Side-chain changes in a nanobody against PCQ3_109

A lone histidine sits among aspartates, small polar residues and arginines in a helical site on PCQ3_109, a Streptomyces protein. The binder modelled against this site is a nanobody (VHH).

The target, which may be one domain of the protein: MNEERITTLTNQAATLSAQRNTVTTSLKDIAADMWHEGLHNVRDLGRRTGLSRATLYTALRERGIEPTNREK

The starting nanobody: EVQLLESGGGEVQPGGSLRLSCAASGFTFSDSRMQWYRQAPGKQREWVSTISLYGTTYNAESVKGRFTISRDNAKNTLYLQMSSLRAEDTAVYYCARLDLGLISTTVWGQGTLVTVKP

Structure prediction before any mutation:
């Protein structure tokens, strides 16, 4: 095992992981912005952002949006 | 070139307050979504708060009701007003901008340390 190479790869992974977190958070923010603009359909938000429905429900609730509305 | 510089960190007692600032340059600040993140020793960097380019704000559940993100577009400055601080808020705080050029990259500041004494 080349320990110097493992250290290099670990640093690259940490950098990419931080970037992924920022991209994912920004997509969640964008989904919430779309909701505030009137897109009240989680399936449509998923299609536009690429986020799963499970992720969207969690992300929207954290941002003060209750997407499981009574549909009447 | 894009630069972000955080300031305003320091030591506080539990229940205390601090206001963090982030001076921004090298991009059109008013058109940018801005975010605060924090990283405690030995932990992953975590999202704290967002202010959209339209002025809407979002907060992580752990800081909701205690932290308020704001911006002054005339001064190219992002703020985080922190109140009711707890020991678990101890971290280095970073402002961040996701640059959506040819390759998406995040620009981070150097960070400012907030220590809430136990």
């Amino acid at each position: 095992m080349n320990e110097e190479r493992i250290t290099t790869l670990t640093n690259q992974a940490a950098t990419l992981s931080a970037q992924r977190n920022t991209v994912t958070t920004s997509l969640k923010d964008i989904a919430a912005d779309m909701w505030h603009e009137g897109l009240h359909n989680v399936r449509d938000l998923g299609r536009r952002t690429g986020l799963s429905r499970a992720t969207l429900y969690t992300a929207l609730r954290e941002r003060g949006i209750e997407p499981t509305n009574r549909e009447k | 070139e894009v630069q972000l510089l955080e300031s305003g960190g320091g030591e506080v007692q539990p229940g205390g307050s601090l206001r963090l600032s982030c001076a921004a340059s090298g991009f059109t600040f008013s058109d940018s979504r801005m975010q605060w993140y924090r990283q405690a020793p030995g932990k992953q960097r975590e999202w704290v708060s967002t202010i959209s380019l339209y002025g809407t704000t979002y907060n992580a559940e752990s800081v909701k009701g205690r932290f308020t993100i704001s911006r002054d577009n005339a001064k190219n400055t992002l703020y985080l007003q922190m109140s009711s601080l707890r020991a678990e808020d101890t971290a280095v705080y970073y402002c961040a901008r996701l640059d959506l050029g040819l390759i998406s990259t995040t620009v981070w500041g150097q960070g400012t340390l907030v220590t809430v004494k136990p």

All structures, and every verdict on whether a change helps, harms or leaves binding alone, come from computation rather than measurement. Numbering runs sequentially along each chain and follows no antibody scheme. Every change is in the binder, and each mutant is compared with its parent, the best design so far. Only a mutant that ranks higher replaces the parent.

Binder Thr106, in CDR3, rests against target Thr22 and hydrogen-bonds to it. What does p.Thr106Asn do?

Result: Predicted binding is much weaker, and the mutant has no reliable placement on the target. Asparagine can also form hydrogen bonds, so threonine's compact, branched shape probably matters to the fit.

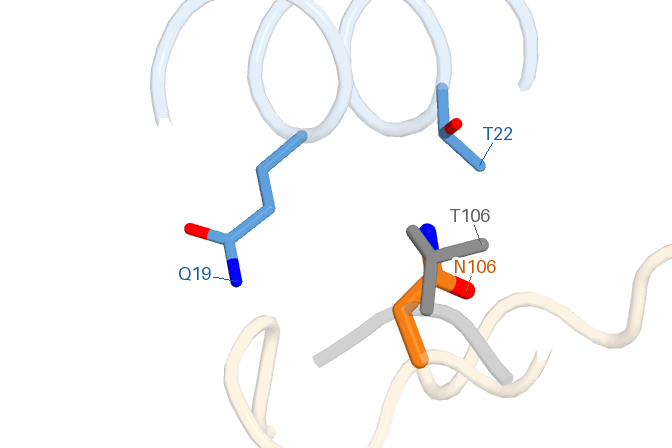
The p.Thr106Asn mutant is laid onto the parent's pose, with the old side chain gray, the new one orange, and target Gln19 and Thr22 blue. In every panel, a dashed line is a polar contact in that particular model; the text follows the consensus of the predictions, so the two can differ.

Leu98, also in CDR3, makes nonpolar contact with target Thr22 and Val23. How does p.Leu98Arg fare?

Result: It ranks about level with the parent and is not kept. The nanobody adopts a different pose, in which Arg98 hydrogen-bonds to target Ser26. The polar contact may offset the lost packing, though the shift in pose makes that hard to judge.

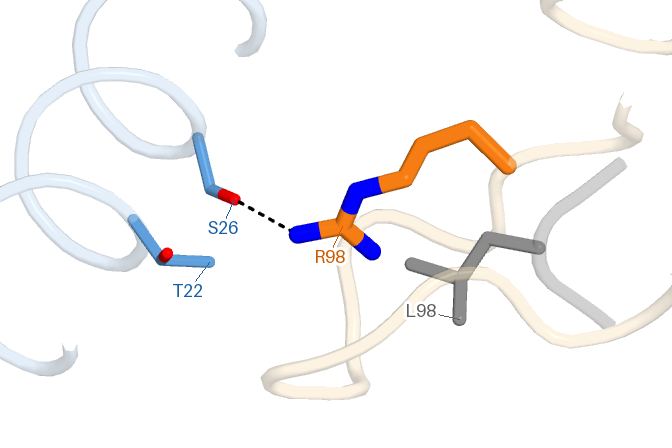
The change p.Leu98Arg is shown with target Thr22 and Ser26, the parent laid onto the new pose.

Tyr58, in CDR2, lies against target Asp29, Ala32, Asp33, His36 and Arg63, and hydrogen-bonds to the side chain and backbone of that Asp33. What follows from p.Tyr58Arg?

Result: A large predicted loss, with no convincing complex. Although arginine's charge complements the target aspartates, its flexible chain probably cannot reproduce the way tyrosine fits among them.

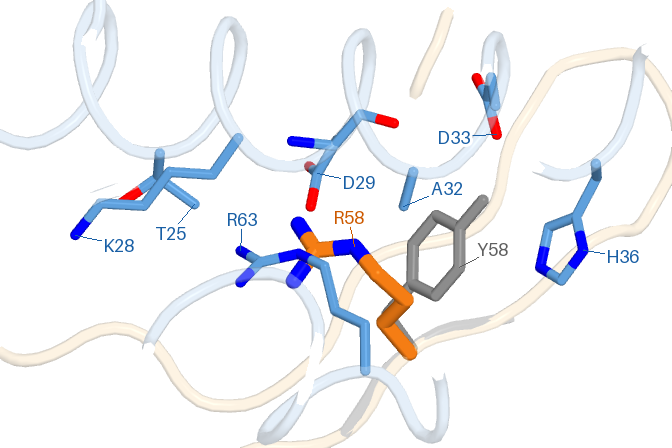
Laid onto the parent's pose, p.Tyr58Arg appears with target Thr25, Lys28, Asp29, Ala32, Asp33, His36 and Arg63.

Leu53, in CDR2, has no steady contact with the target. What is the effect of p.Leu53Asp?

Result: The change is computed to be favorable, and this mutant becomes the parent. Asp53 makes no lasting contact either, so the contacts do not explain the gain. An exposed loop position may simply suit a polar residue.

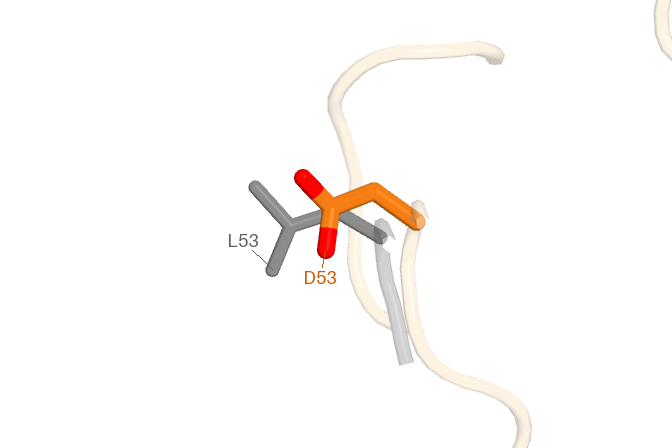
The change p.Leu53Asp is shown with no target residue near enough to draw.

Thr50, in CDR2, presses against target Asp29 and hydrogen-bonds to it. Where does p.Thr50Gly rank?

Result: Far lower than the parent, and no dependable pose emerges. Glycine removes both the hydroxyl and the bulk, which likely leaves the target carboxylate short of a close partner.

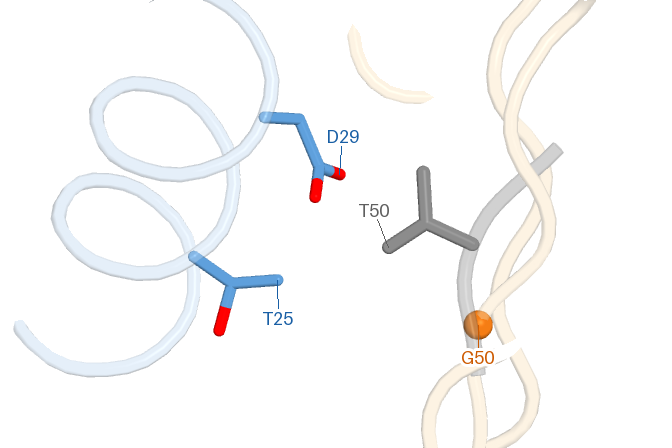
The change p.Thr50Gly is shown beside target Thr25 and Asp29.

Binder Tyr58 combines broad packing with hydrogen bonds to target Asp33. What happens with p.Tyr58Phe, which keeps the ring and omits the hydroxyl?

Result: This change is predicted to weaken binding greatly, and the nanobody's placement becomes uncertain. Since only the hydroxyl differs, its hydrogen bonding appears central to what tyrosine contributes.

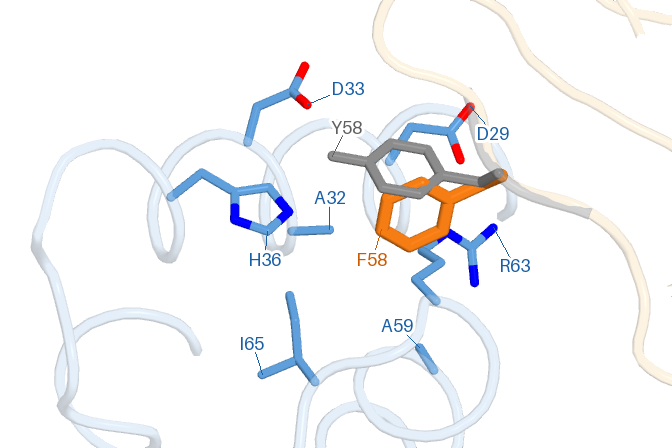
Overlaid on the parent's pose, p.Tyr58Phe appears with target Asp29, Ala32, Asp33, His36, Ala59, Arg63 and Ile65.

Tyr54, in CDR2, does not consistently touch the target. How does p.Tyr54Asn compare?

Result: Predicted binding is stronger, and the change joins Asp53 in the parent. Asn54 only grazes target Glu37. Elsewhere, binder Ser52 gains a hydrogen bond to target Asp33, while binder Thr106 loses its bond to target Thr22. The smaller residue may let CDR2 settle more comfortably against the helix.

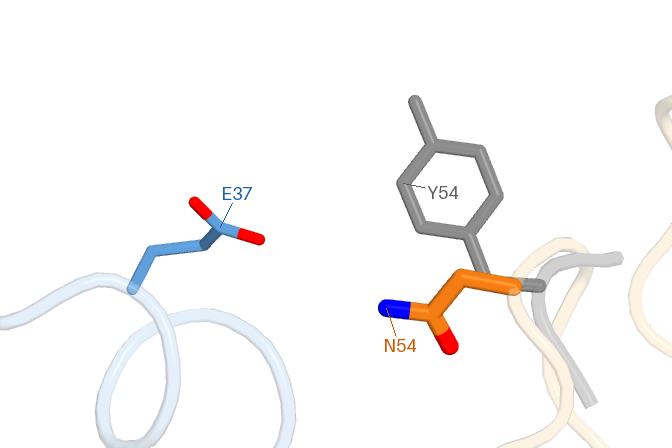
The change p.Tyr54Asn is shown near target Glu37.

Leu100, in CDR3, has no regular partner on the target. What comes of p.Leu100Phe?

Result: Predicted binding is essentially unchanged, and the parent stays. Phe100 finds no steady contact either, which suggests the ring has little to pack against.

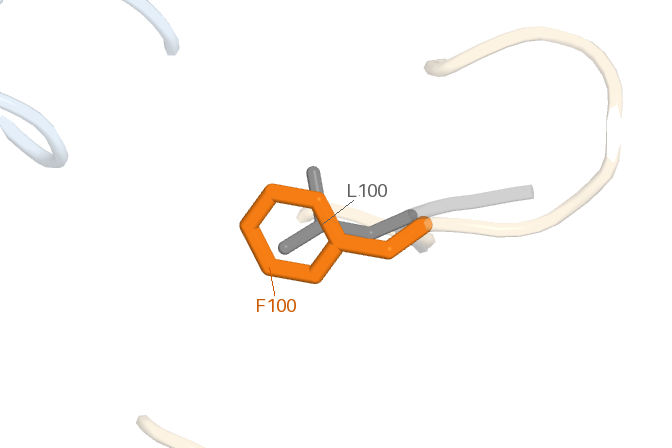
The change p.Leu100Phe is shown with no target residue within drawing range.

Binder Tyr58 spans the target surface from Asp29 to His36, bonding to the target's Asp33 along the way. What does p.Tyr58Gln do?

Result: It is computed to be highly unfavorable, and the model settles on no clear pose. Glutamine offers hydrogen bonds, but these apparently cannot stand in for a hydroxyl held on a rigid ring.

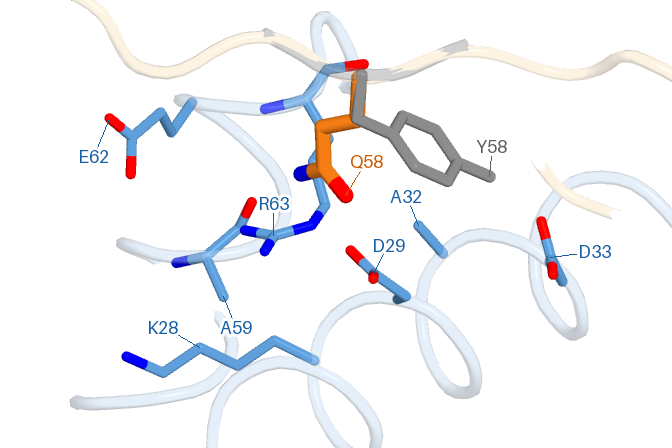
Placed on the parent's pose, p.Tyr58Gln appears with target Lys28, Asp29, Ala32, Asp33, Ala59, Glu62 and Arg63.

Binder Arg33, in CDR1, leans on target Asp29 and forms a salt bridge with target Asp33. How does p.Arg33Asp fare?

Result: The predicted loss is large, and no trustworthy complex is found. Reversing the charge removes the salt bridge and probably sets up repulsion with the target aspartates.

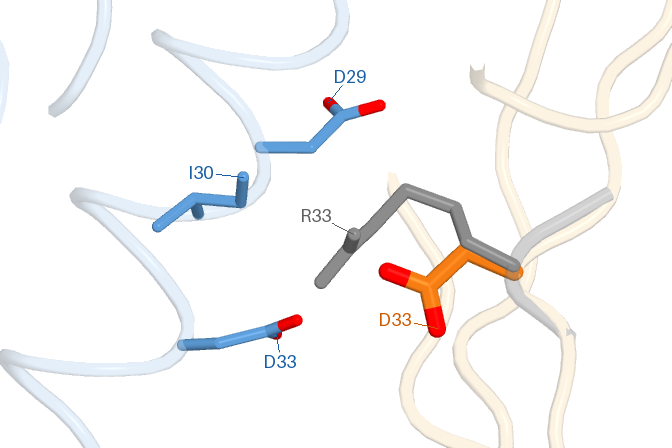
The p.Arg33Asp mutant is laid onto the parent's pose beside target Asp29, Ile30 and Asp33.

Binder Thr50 meets target Asp29 through both packing and a hydrogen bond. What is the effect of p.Thr50Val, which puts a methyl in place of the hydroxyl?

Result: Predicted binding is far weaker, with no well-defined pose. Valine has nearly the same shape as threonine, so this mutant and the glycine mutant together point to the hydroxyl as the feature that the carboxylate needs.

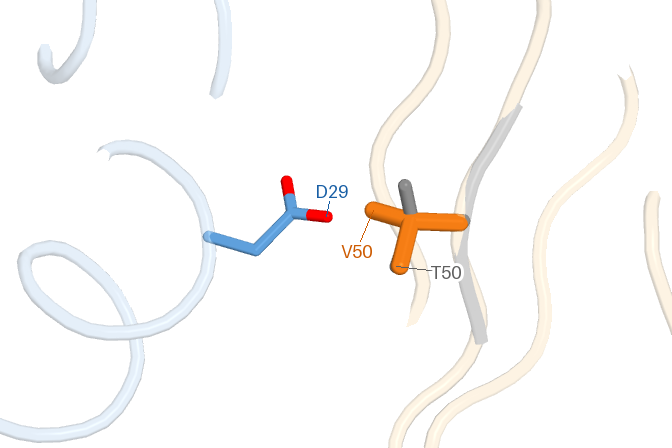
Set onto the parent's pose, p.Thr50Val appears with target Asp29.

The ring of binder Tyr58 lies by target Ala32, His36 and Arg63, and its hydroxyl reaches target Asp33. Where does p.Tyr58Asn rank?

Result: Much lower, and the nanobody cannot be placed with confidence. Asparagine is probably too short to cover that surface and reach the same hydrogen-bond partners.

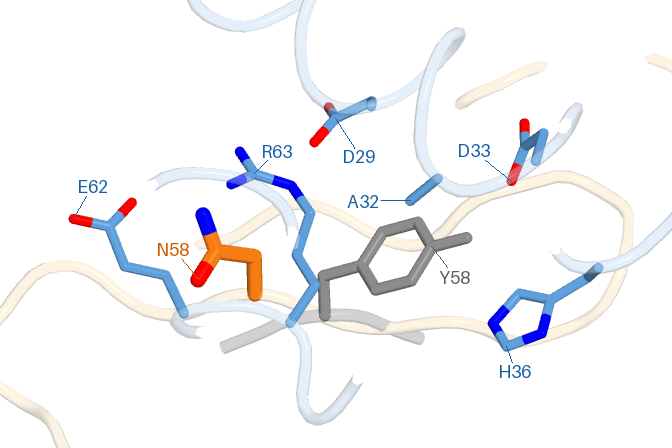
The change p.Tyr58Asn is shown with target Asp29, Ala32, Asp33, His36, Glu62 and Arg63.

Gln35, in CDR1, hydrogen-bonds to target Ser26 and Asp29. What follows from p.Gln35His?

Result: A large predicted loss. His35 keeps the bond to target Ser26 but not the one to Asp29, and binder Tyr37 trades its packing on target Thr22 for a hydrogen bond to target Thr25. The stiffer ring seems unable to bridge the residues that glutamine links.

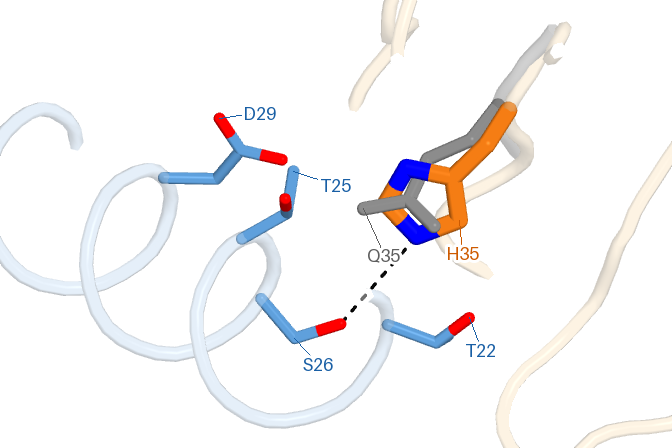
The change p.Gln35His is shown with target Thr22, Thr25, Ser26 and Asp29.

The parent now carries Asp53 and Asn54, and its Tyr58 keeps the same packing and bonds around target Asp33. What does p.Tyr58Arg do in this background?

Result: It is again computed to be strongly unfavorable, without a credible pose. The nearby CDR2 changes do not appear to lessen the dependence on tyrosine.

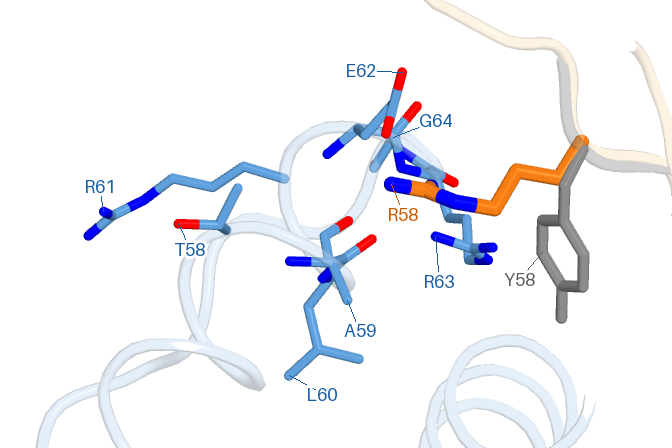
Laid onto the parent's pose, p.Tyr58Arg appears with target Thr58, Ala59, Leu60, Arg61, Glu62, Arg63 and Gly64.

Asn59, in CDR2, just brushes target Glu62. How does p.Asn59Ile compare?

Result: Predicted binding is weaker. Ile59 makes the same glancing contact, so the contacts offer no explanation. A branched, nonpolar residue may suit the nanobody's local structure less well.

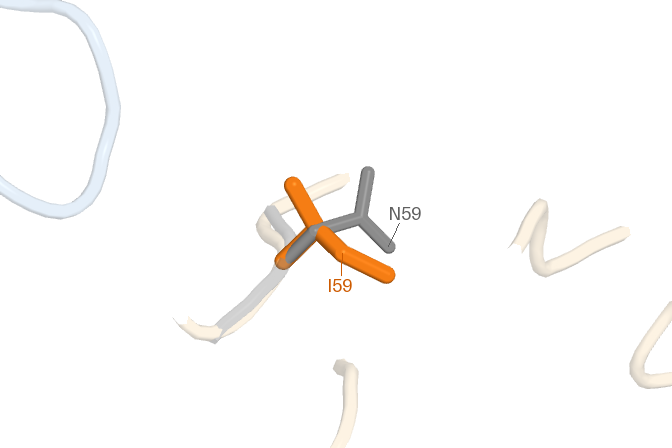
The change p.Asn59Ile is shown with no target residue close enough to include.

Ser104, in CDR3, makes no persistent contact with the target. What happens with p.Ser104Ile?

Result: A predicted gain, and this mutant becomes the parent. The backbone of Ile104 hydrogen-bonds to target Gln19. Binder Thr106 regains its bond to target Thr22, and binder Trp108 now packs against that threonine too. Because Ile104 bonds through its backbone, its side chain probably helps by shaping the loop.

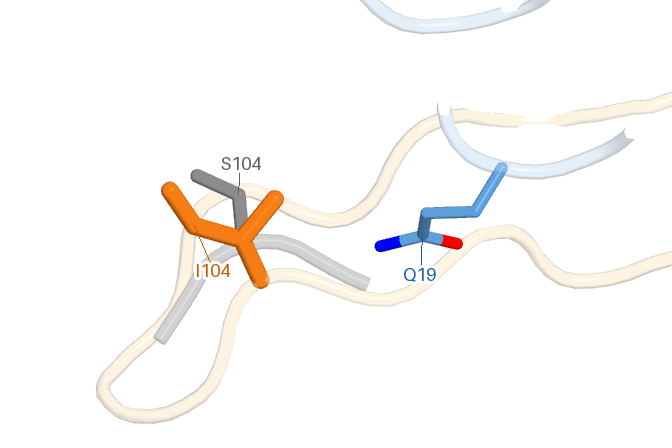
The change p.Ser104Ile is shown beside target Gln19.

Binder Thr106 now bonds to target Gln19 through both backbone and side chain, while bonding to and resting on target Thr22. What comes of p.Thr106Leu?

Result: The change is predicted to weaken binding sharply. Leu106 packs against target Gln19 and Thr22 but bonds to neither. Binder Ile104 also loses its bond to target Gln19, and binder Leu98 its packing on target Val23. As with asparagine, a larger side chain seems to disturb a fit that relies on a small residue with a hydroxyl.

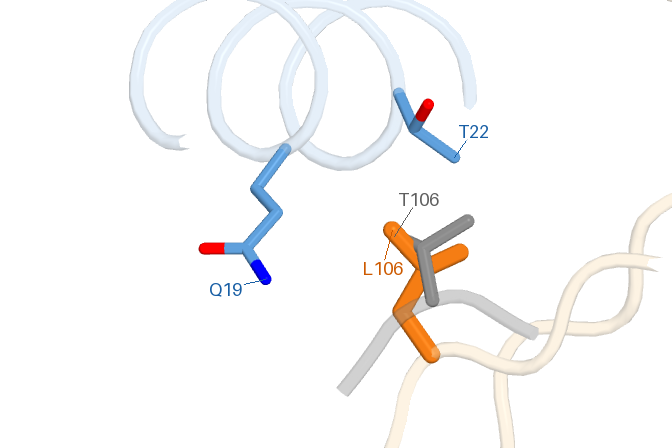
The change p.Thr106Leu is shown with target Gln19 and Thr22.

With Ile104 in the parent, binder Gln35 still hydrogen-bonds to target Ser26 and Asp29. How does p.Gln35His fare here?

Result: It ranks far lower. His35 only skims target Thr25, Ser26 and Asp29, while binder Tyr37 again gains a bond to target Thr25. The bond to target Asp29 is lost in both backgrounds, making it a likely common cause.

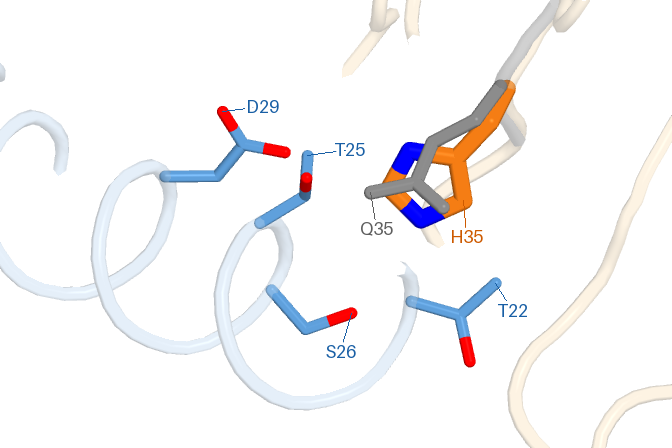
Target Thr22, Thr25, Ser26 and Asp29 are drawn with p.Gln35His.

Binder Arg33 still lies against target Asp29 and pairs its charge with target Asp33. What is the effect of p.Arg33His?

Result: A large predicted loss, leaving no reliable pose. Histidine is shorter than arginine and mostly neutral. Taken with the aspartate mutant, this suggests that the position needs a positive charge with long reach.

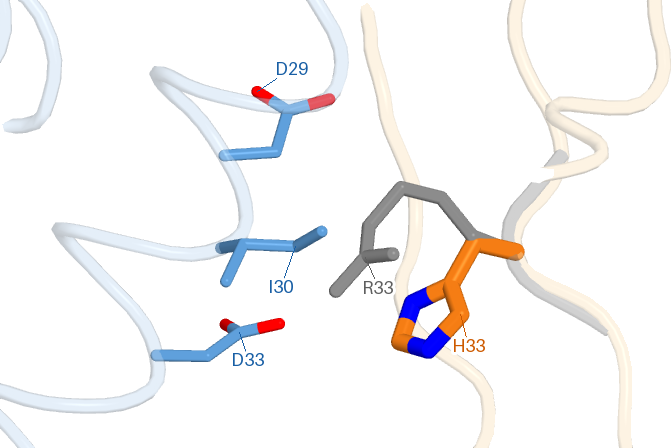
Overlaid on the parent's pose, p.Arg33His appears with target Asp29, Ile30 and Asp33.

The best design overall is p.Leu53Asp + p.Tyr54Asn + p.Ser104Ile. Its predicted binding is much stronger than that of the starting nanobody, and its interface is modelled with moderate confidence.

Its sequence: EVQLLESGGGEVQPGGSLRLSCAASGFTFSDSRMQWYRQAPGKQREWVSTISDNGTTYNAESVKGRFTISRDNAKNTLYLQMSSLRAEDTAVYYCARLDLGLIITTVWGQGTLVTVKP

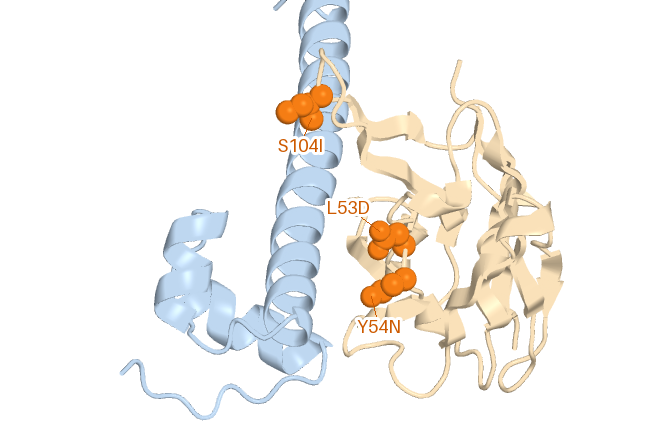
The whole final complex is shown with the target pale blue, the binder pale orange, and the side chains that differ from the start as orange spheres.

The predictions favor a binder that gives target Asp29 and Asp33 precisely placed partners: a long cation at binder position 33, a glutamine amide at 35, a threonine hydroxyl at 50, and both the ring and hydroxyl of tyrosine at 58. Around target Gln19 and Thr22, they favor compact Thr106 supported by Ile104 in the binder. Framework residues Tyr37, Trp47 and Trp108 add aromatic packing in the model, although no mutant tests them.

At the binder's margins, the predictions prefer small polar residues at 53 and 54, and tolerate arginine at 98 or phenylalanine at 100 without benefit. They argue against isoleucine at 59, and much more strongly against removing the charge at 33, putting histidine at 35, or giving up the hydroxyl-bearing residues at 50, 58 and 106, even for a side chain of similar shape or polarity.